# Fitting an antibody to a DUF1292 protein

A tyrosine on one of the target's strands, with phenylalanines and a methionine for neighbours, marks an oily patch in a site otherwise rich in acidic residues. The target is a DUF1292 domain-containing protein from Bacillaceae, and the binder is an antibody Fv. Nothing here has been assayed: structures and binding effects alike are computed predictions.

Target sequence: MSKPLELDGAKVLVFTKNDTTKLLMVFEEEEGSPREVPITALAIAEYDNDDRFYLFLCDKDWEVQADYLFDSVEESMHFAAKEFGIFEKEWSV

Starting design: VH: QVQLQESGPGLVAPSQSLSITCTVSGFSLKFHEVNWVRQPPGKGLEWLGMIDGLDTTGYNSALKSRLSISKDNSKSQVFLKMNSLHTDDTARYYCARIHHRAMAYWGQGTTLTVSS VL: DIVLTQSPASLSASVGETVTITCRASGNIGNLLAWYQQKQGKSPQLLVYSASNLADGVPSRFSGSGSGTQYSLKINSLQPEDFGSYYCQHYLNTPYTFGGGTKLEIK

Here is the predicted structure of the unmutated complex.
Amino acid sequence: MSKPLELDGAKVLVFTKNDTTKLLMVFEEEEGSPREVPITALAIAEYDNDDRFYLFLCDKDWEVQADYLFDSVEESMHFAAKEFGIFEKEWSV
Amino acid sequence: QVQLQESGPGLVAPSQSLSITCTVSGFSLKFHEVNWVRQPPGKGLEWLGMIDGLDTTGYNSALKSRLSISKDNSKSQVFLKMNSLHTDDTARYYCARIHHRAMAYWGQGTTLTVSS
Amino acid sequence: DIVLTQSPASLSASVGETVTITCRASGNIGNLLAWYQQKQGKSPQLLVYSASNLADGVPSRFSGSGSGTQYSLKINSLQPEDFGSYYCQHYLNTPYTFGGGTKLEIK
Repeated sequence: MSKPLELDGAKVLVFTKNDTTKLLMVFEEEEGSPREVPITALAIAEYDNDDRFYLFLCDKDWEVQADYLFDSVEESMHFAAKEFGIFEKEWSV
Repeated sequence: QVQLQESGPGLVAPSQSLSITCTVSGFSLKFHEVNWVRQPPGKGLEWLGMIDGLDTTGYNSALKSRLSISKDNSKSQVFLKMNSLHTDDTARYYCARIHHRAMAYWGQGTTLTVSS
Repeated sequence: DIVLTQSPASLSASVGETVTITCRASGNIGNLLAWYQQKQGKSPQLLVYSASNLADGVPSRFSGSGSGTQYSLKINSLQPEDFGSYYCQHYLNTPYTFGGGTKLEIK
């Protein structure tokens, strides 16, 4: 999937490549039978009638696995840089 | 496998405080939001509040002055605290994990009875 | 706070029938609406998120629709396991709220 227009009902403002060769993190979901959910992309999105912004952590299929809420796109990008090493050049519109 | 389990005191006197623990497994509280919901006997669901992976909280407007939600990521536990209990606080209390921004995984709930 | 008004409060239907439950929001919630099923004595279960997306494992006889302030849950060809209570819930921003519920009973 090349460009996500909407994720979980939110309009995508900016997004990273979805690259399964560069894992941003891996969620471990299952004891005894390892089930891992690799995070391979980020998106920053907004909902209508909300002045806040969601950072979505997505898997290879652009399914939203986790999210964080920020007051601005800039704060979302700062967090992405700090926690995942995702810098300005990696975001697309 | 995602699991949530609530545990609490069962019976509490009016004017006392409540602490209910949600113990989770199969996911990290560092990354996933947990919500609290209660259901009085024979009545509907009432949202109480939430805590997300960055410790941001939100609360039911009518209960906000009496509620506190916190967590310990290392213990995989979320805590619901409620002060100044009244008999109307008698309910089954649930914790639930968010997926796709909706409450996709629920605990079994624990019953709190507020009675003298 | 957004108020959700569910209709009807109770409904009787036979196996094989089709029913529709409605949820009206006091303000535009931008399709940030979920539907939950709760069987007697059990925890709620997510049926629909984002107004129309079926949760994993939910049979295709369930469908959600609507936009703005008007939303519906449709259950085609009712099965015995579908009887119970149904709640809509918005998650636009905190505080989130539930509708009052709809009890679906066997006729």

Residues are numbered sequentially along each chain, not by an antibody scheme. The tyrosine is target Y68, contacted at the start by heavy-chain F31 and L54 and the backbone of heavy-chain K30. Elsewhere, heavy-chain R101 and light-chain L32 meet target Y47, and heavy-chain H100 hydrogen-bonds to target D8. Each variant is built on and compared with the baseline, the best design so far.

## Heavy-chain G26K + R101F

Problem: Might the heavy-chain G26K + R101F variant be expected to bind the target more poorly?

Solution: Yes, poorer binding is expected, so the baseline stays. In CDR-H3, R101 lies against target Y47 and Y54 and hydrogen-bonds to the latter, while G26 in CDR-H1 only grazes target E28 and E29. Phenylalanine cannot make that hydrogen bond, which may matter, but the variant has no reliable pose and neither mutation can be singled out.

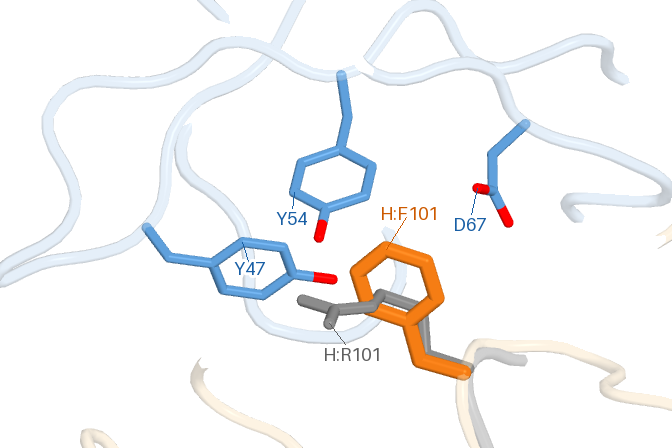
Heavy-chain R101F is laid onto the earlier design's pose, with the old side chain gray, the new one orange and target Y47, Y54 and D67 blue. Only one of the repeated predictions is pictured each time, with dashes for its possible hydrogen bonds; the text follows the consensus of the predictions, so the two can differ.

## Light-chain L32I

Problem: Suppose someone swaps in light-chain L32I. Would that be an upgrade for binding?

Solution: No, a predicted downgrade, and leucine stays. This CDR-L1 residue rests against target Y47. Isoleucine branches closer to the backbone, so shape may matter beyond oiliness, though no dependable structure shows the new contacts.

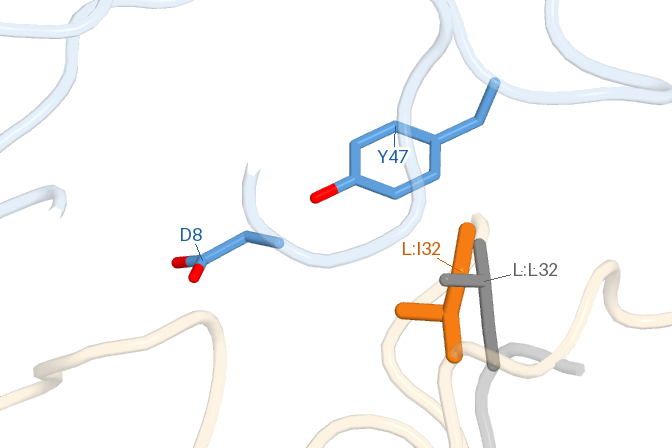
Light-chain L32I is shown with target D8 and Y47.

## Heavy-chain H99R

Problem: Would heavy-chain H99R help or hurt the interaction with the target?

Solution: Neither, really, in the prediction, so the baseline stands. H99 in CDR-H3 brushes target V64 and Q65. Arginine also reaches target E63, but only faintly and without a salt bridge, which may be why its charge brings no benefit.

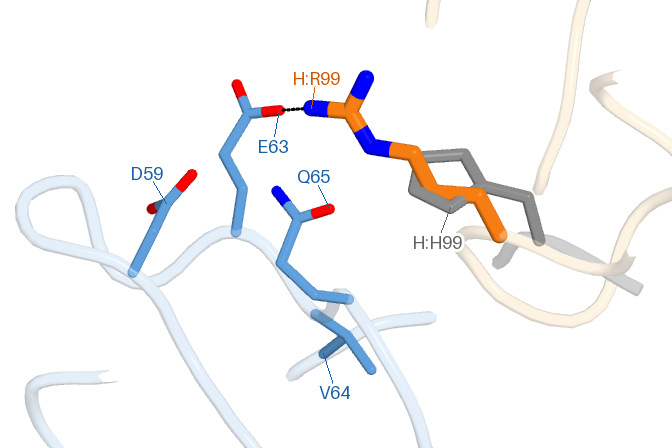
Heavy-chain H99R is shown with target D59, E63, V64 and Q65.

## Heavy-chain H99K

Problem: Might heavy-chain H99K be expected to weaken binding?

Solution: No; it is predicted to bind better and becomes the baseline. Lysine trades faint contacts with target V64 and Q65 for a place near target R35, a like charge that hardly explains the gain.

Elsewhere, heavy-chain R97 gains a salt bridge to target E29, and heavy-chain Q1 and V2 settle against target E30 and E29 respectively, while heavy-chain H100 loses its hydrogen bond to target E63. Since arginine brings no gain here, this rearrangement is a likelier cause than positive charge alone.

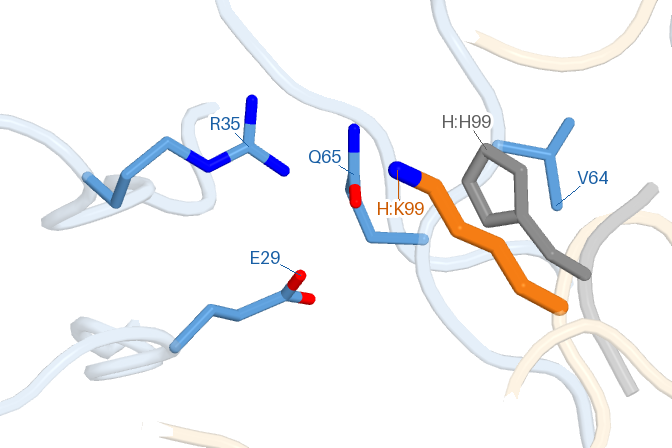
Heavy-chain H99K is shown with target E29, R35, V64 and Q65.

## Heavy-chain K99F + light-chain L32I

Problem: Suppose heavy-chain K99F + light-chain L32I go in together. Is that an upgrade?

Solution: No, a downgrade is predicted, and both are dropped. Phenylalanine removes the like charge near target R35, and isoleucine alters the side chain facing target Y47, but the resulting pose is uncertain. L32I is unfavorable alone, so this says little about K99F.

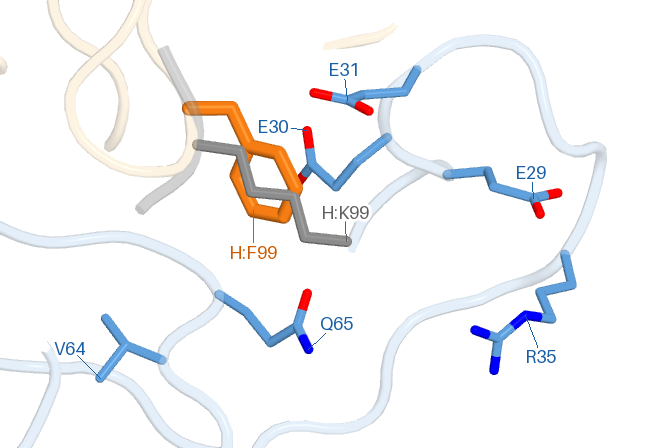
Heavy-chain K99F is shown with target E29, E30, E31, R35, V64 and Q65.

## Heavy-chain F31S + light-chain Y49L

Problem: Would heavy-chain F31S + light-chain Y49L help or hurt?

Solution: Hurt, and badly, by prediction; the baseline holds. F31 in CDR-H1 nestles against target M25, F27 and Y68, whereas Y49 in the light-chain framework only skims target D8 and E63. Small, polar serine cannot cover an oily patch as a ring does. That is the likelier cause, although the mutations come together and the variant cannot be placed with confidence.

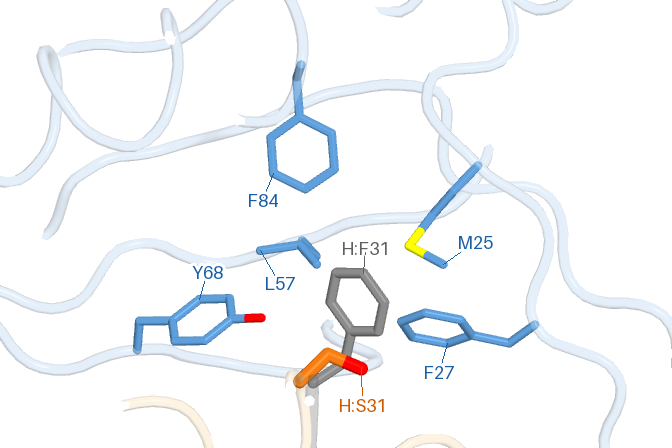
Heavy-chain F31S is laid onto the earlier design's pose beside target M25, F27, L57, Y68 and F84.

## Light-chain L32F + N93Y

Problem: Might the light-chain L32F + N93Y variant bind more poorly?

Solution: Yes, much poorer binding is expected, and neither mutation is kept. L32 sits against target Y47, and N93 in CDR-L3 lightly touches target R52. Two bulky rings may crowd this region, which would fit the shape sensitivity suggested by L32I. Without a trustworthy pose or separate variants, the cause stays open.

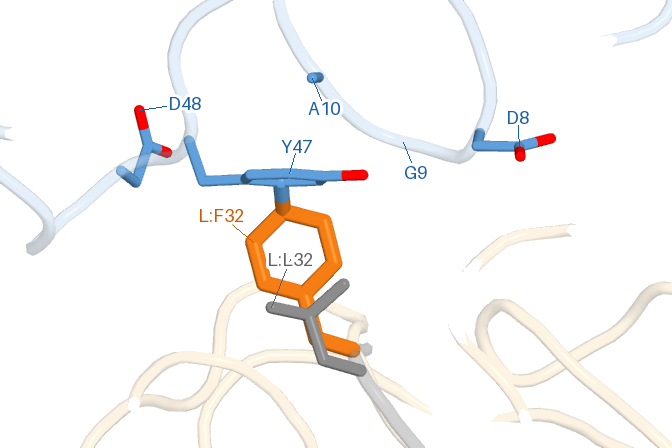
Light-chain L32F is shown with target D8, G9, A10, Y47 and D48.

## Heavy-chain R97E + R101L

Problem: Suppose someone introduces heavy-chain R97E + R101L. Would that be an upgrade?

Solution: No, a large predicted downgrade, so both CDR-H3 arginines stay. R97E puts a negative charge where a salt bridge to target E29 needs a positive one. R101L removes the hydrogen-bond donor for target Y54 and shortens the side chain lying along target Y47. Either could be costly, and no reliable pose emerges to distinguish them.

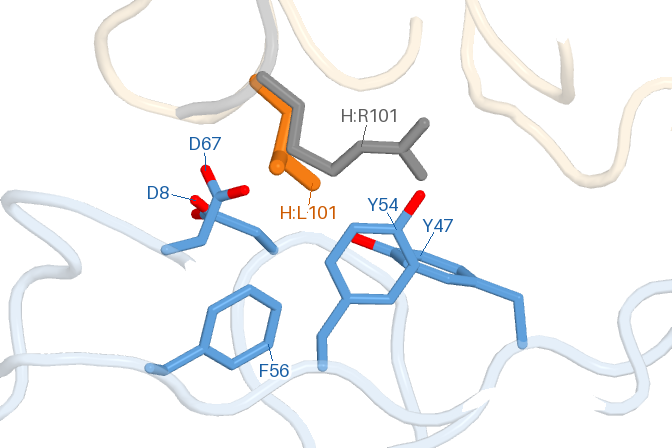
Heavy-chain R101L is laid onto the earlier design's pose beside target D8, Y47, Y54, F56 and D67.

## Light-chain N28F + L92F

Problem: Would light-chain N28F + L92F help or hurt the interaction?

Solution: Help, according to the prediction, and both join the baseline. Beforehand, N28 in CDR-L1 grazes target N49, and L92 in CDR-L3 grazes target N49 and D50. Now light-chain F28 lies against target D48 and N49, and light-chain F92 against target N49. Even a polar loop offers surface for a broad ring to cover, which plausibly explains the pair's gain.

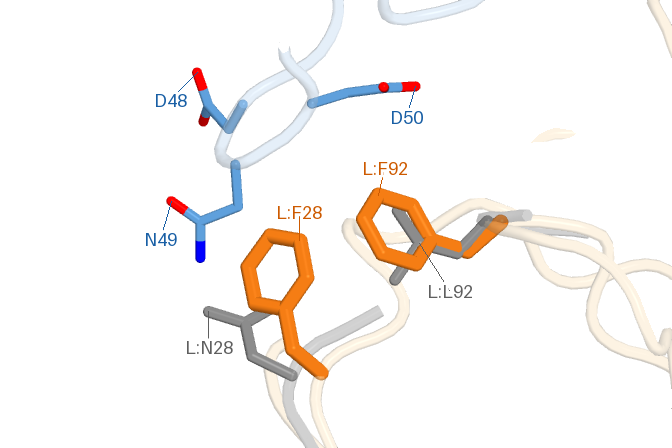
Light-chain N28F + L92F is shown with target D48, N49 and D50.

## Heavy-chain Y105K

Problem: Might heavy-chain Y105K be expected to give poorer binding?

Solution: No; predicted binding is similar, and the baseline is unchanged. Y105 in CDR-H3 scarcely reaches target E29, and lysine finds no lasting contact. A nearby acid does not guarantee a salt bridge.

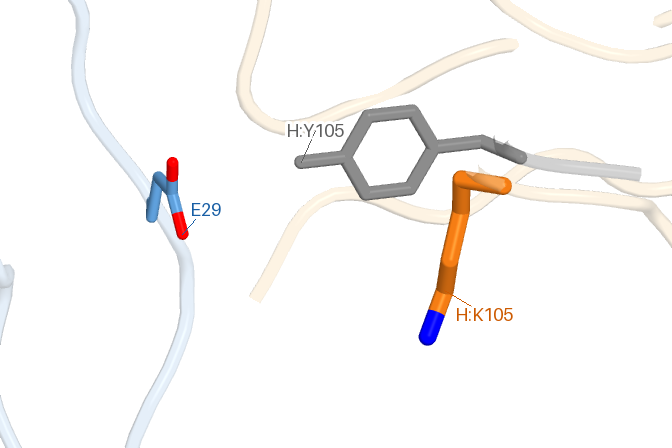
Heavy-chain Y105K is shown with target E29.

## Heavy-chain G26S + light-chain N53K

Problem: Suppose someone swaps in heavy-chain G26S + light-chain N53K. Is that an upgrade for binding?

Solution: Yes, a predicted upgrade, and both are carried forward. The glycine brushes target E28, and serine brushes target E29 as well. Light-chain position 53, in CDR-L2, has no persistent contact before or after. These contacts do not explain the gain, though a stiffer loop or longer-range attraction to the acidic target might contribute.

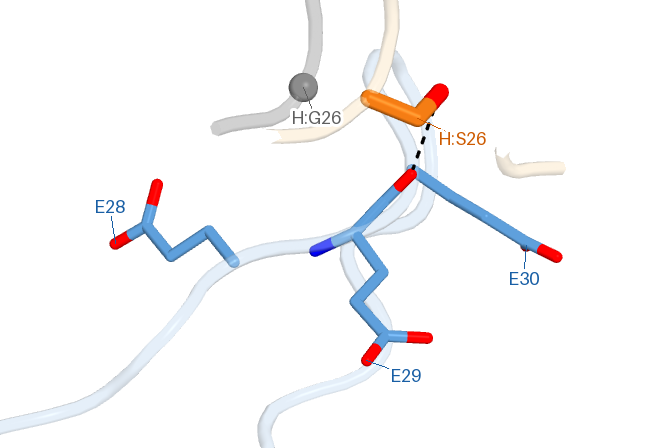
Heavy-chain G26S is shown with target E28, E29 and E30.

## Light-chain F92T

Problem: Would light-chain F92T help or hurt?

Solution: Hurt, as modelled, so phenylalanine stays. In this baseline the ring covers target N49 and D50, while threonine merely skims target R52. Heavy-chain K99 gains a salt bridge to target E29, apparently too little to repay the lost packing.

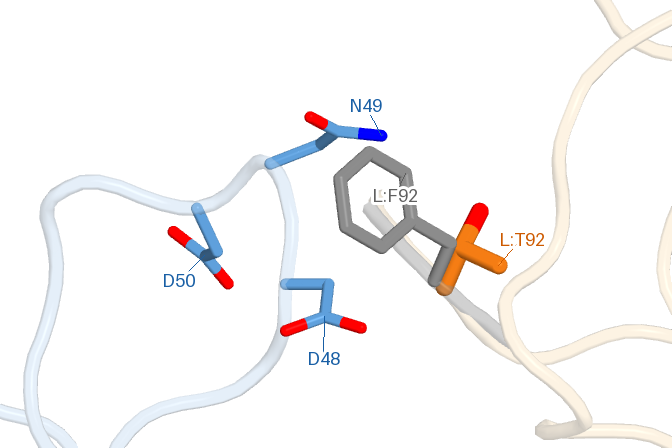
Light-chain F92T is shown with target D48, N49 and D50.

## Light-chain F28I

Problem: Might the light-chain F28I variant bind the target more poorly?

Solution: Yes, poorer binding is expected, and F28 remains. Its ring rests on target D48 and N49, whereas isoleucine keeps only a faint touch on the latter. Both side chains are hydrophobic, so the ring's reach and flat face probably make the difference.

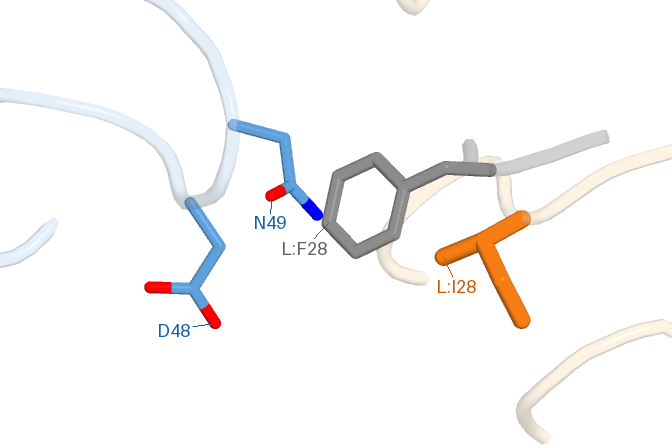
Light-chain F28I is shown with target D48 and N49.

## Heavy-chain L54D + light-chain F28I

Problem: Suppose heavy-chain L54D + light-chain F28I are combined. Would that be an upgrade?

Solution: No, a steep downgrade is predicted, and the baseline stands. L54 in CDR-H2 fits against target Y68, F70 and F79. Aspartate loses target F70 and sets a charge against the other two rings, while light-chain I28 makes no stable contact. Heavy-chain D52 gains a hydrogen bond to the backbone of target L69, but light-chain N93 loses one to target R52.

The loss exceeds that of F28I alone, suggesting that this aromatic patch poorly accommodates a carboxylate, which is costly to pull out of water.

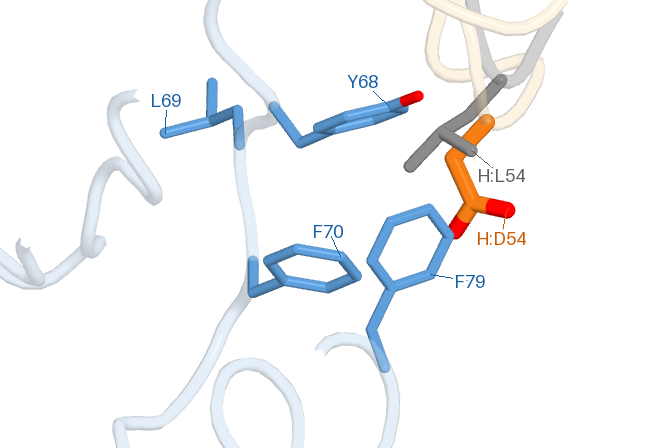
Heavy-chain L54D is shown with target Y68, L69, F70 and F79.

## Light-chain S50N + Y91T

Problem: Would light-chain S50N + Y91T help or hurt the interaction?

Solution: Help, the prediction says, and this becomes the baseline. Position 50 in CDR-L2 grazes target D8 and G9 either way, and position 91 in CDR-L3 goes from no lasting contact to a light touch on target Y54.

The larger changes are indirect. Heavy-chain R101 gives up its packing with target Y47 and hydrogen bond to target Y54 for a salt bridge with target D67. Light-chain F92 leaves target N49 and gains a backbone hydrogen bond to target R52. The smaller threonine may let the arginine shift, but neither mutation is tested alone.

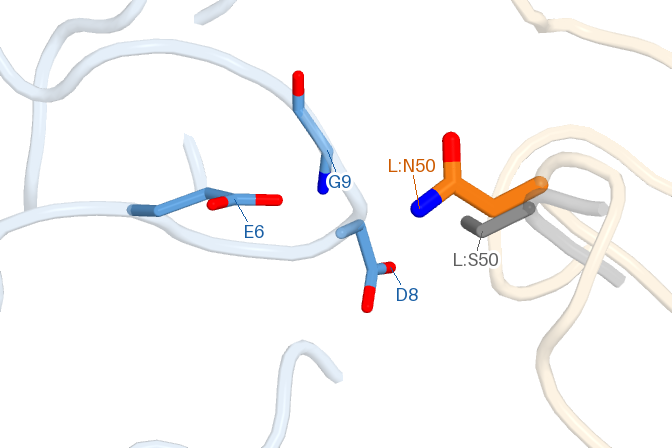
Light-chain S50N is shown with target E6, D8 and G9.

## Heavy-chain H32Y + light-chain N50S

Problem: Might heavy-chain H32Y + light-chain N50S be expected to weaken binding?

Solution: Yes, far poorer binding is expected, and neither is kept. H32 in CDR-H1 leans on target F27; tyrosine keeps that contact and adds target Q65 and A66. The light-chain serine turns a faint contact into a hydrogen bond with the backbone of target D8. Heavy-chain K99 also meets target Q65, and light-chain K53 gains a salt bridge to target E6 and packing with target D8.

Against all this, heavy-chain R97 loses its salt bridge to target E29. That loss may weigh heavily, but the contacts do not fully explain so large a drop.

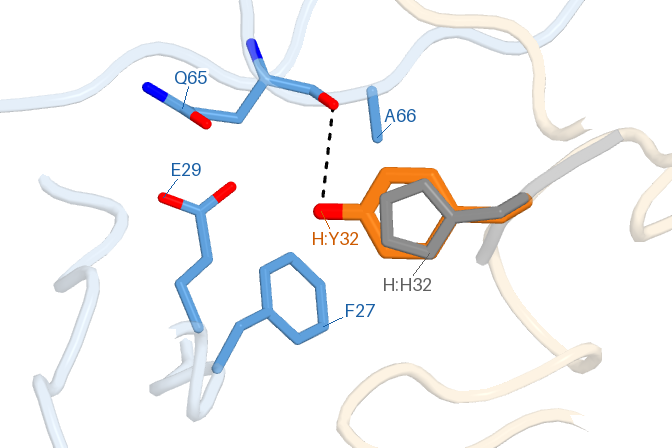
Heavy-chain H32Y is shown with target F27, E29, Q65 and A66.

## Heavy-chain S26K

Problem: Suppose someone swaps in heavy-chain S26K. Would that be an upgrade?

Solution: No, more of a wash in the prediction, so serine stays. In this baseline S26 sits against target E29, while lysine only brushes target E28 and forms no salt bridge. The serine's contact therefore seems dispensable.

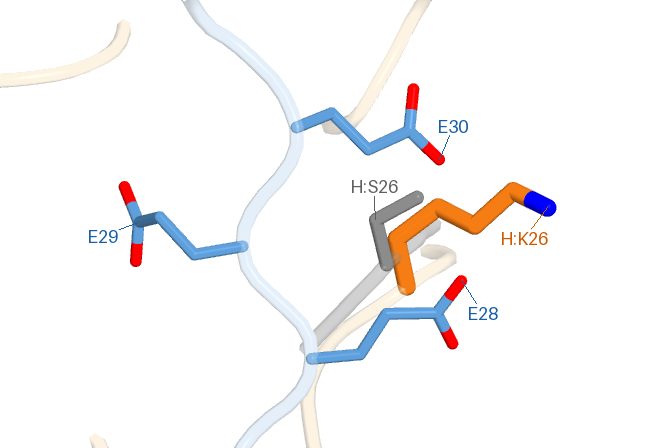
Heavy-chain S26K is shown with target E28, E29 and E30.

## Light-chain Y49N

Problem: Would light-chain Y49N help or hurt?

Solution: Neither, really, as modelled, and the baseline is retained. This framework tyrosine just reaches target D8, and asparagine holds no contact, so there is apparently little to lose. That tolerance also points toward heavy-chain F31S as the main trouble in the earlier pair, although the light-chain replacement there is leucine.

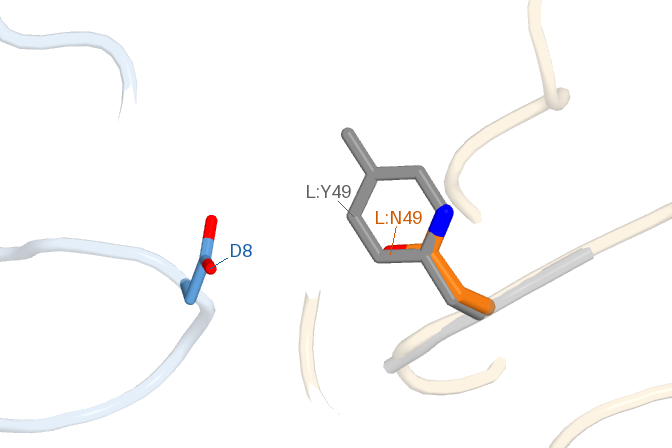
Light-chain Y49N is shown with target D8.

## The resulting design

The best design carries heavy-chain G26S + H99K and light-chain N28F + S50N + N53K + Y91T + L92F. It is predicted to bind far better than the start, and its interface is modelled with confidence.

Final design: VH: QVQLQESGPGLVAPSQSLSITCTVSSFSLKFHEVNWVRQPPGKGLEWLGMIDGLDTTGYNSALKSRLSISKDNSKSQVFLKMNSLHTDDTARYYCARIKHRAMAYWGQGTTLTVSS VL: DIVLTQSPASLSASVGETVTITCRASGFIGNLLAWYQQKQGKSPQLLVYNASKLADGVPSRFSGSGSGTQYSLKINSLQPEDFGSYYCQHTFNTPYTFGGGTKLEIK

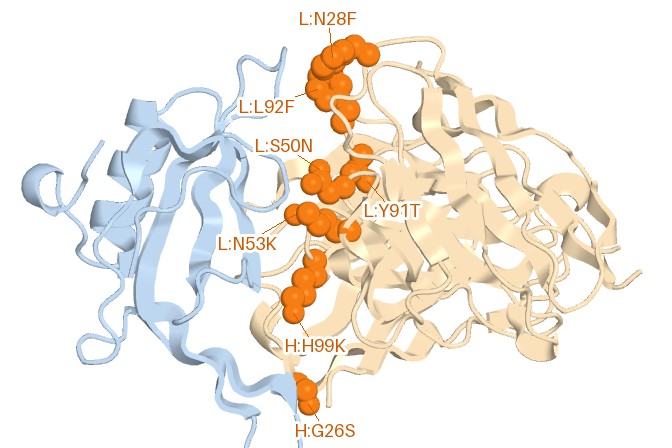
The whole final complex shows the target in pale blue and the binder in pale orange, with side chains that differ from the start as orange spheres.

## What this target wants from a binder

The predictions favor hydrophobic cover around target Y68: a ring at heavy-chain 31 against target M25 and F27, and leucine at heavy-chain 54 against target F70 and F79. On the light chain, they favor phenylalanines at 28 and 92 over the target loop from D48 to D50, and leucine at 32 against target Y47.

For the target's acids, they favor well-placed partners. Heavy-chain R97 pairs with target E29, heavy-chain R101 with target D67 and heavy-chain K30 with target E83, while heavy-chain H100 hydrogen-bonds to target D8; the last two positions are never mutated. Lysine is preferred at heavy-chain 99, seemingly through its effect on other contacts.

The predictions argue against isoleucine at light-chain 28 or 32 and threonine at light-chain 92. With less certainty, because the mutations come in pairs, they also disfavor small polar or acidic residues on the oily patch, replacing heavy-chain R97 or R101, and enlarging position 32 of either chain. Lysine at heavy-chain 26 or 105 finds no partner and brings no predicted gain, so added charge, like added contact, needs to be judged by its effect on the whole interface.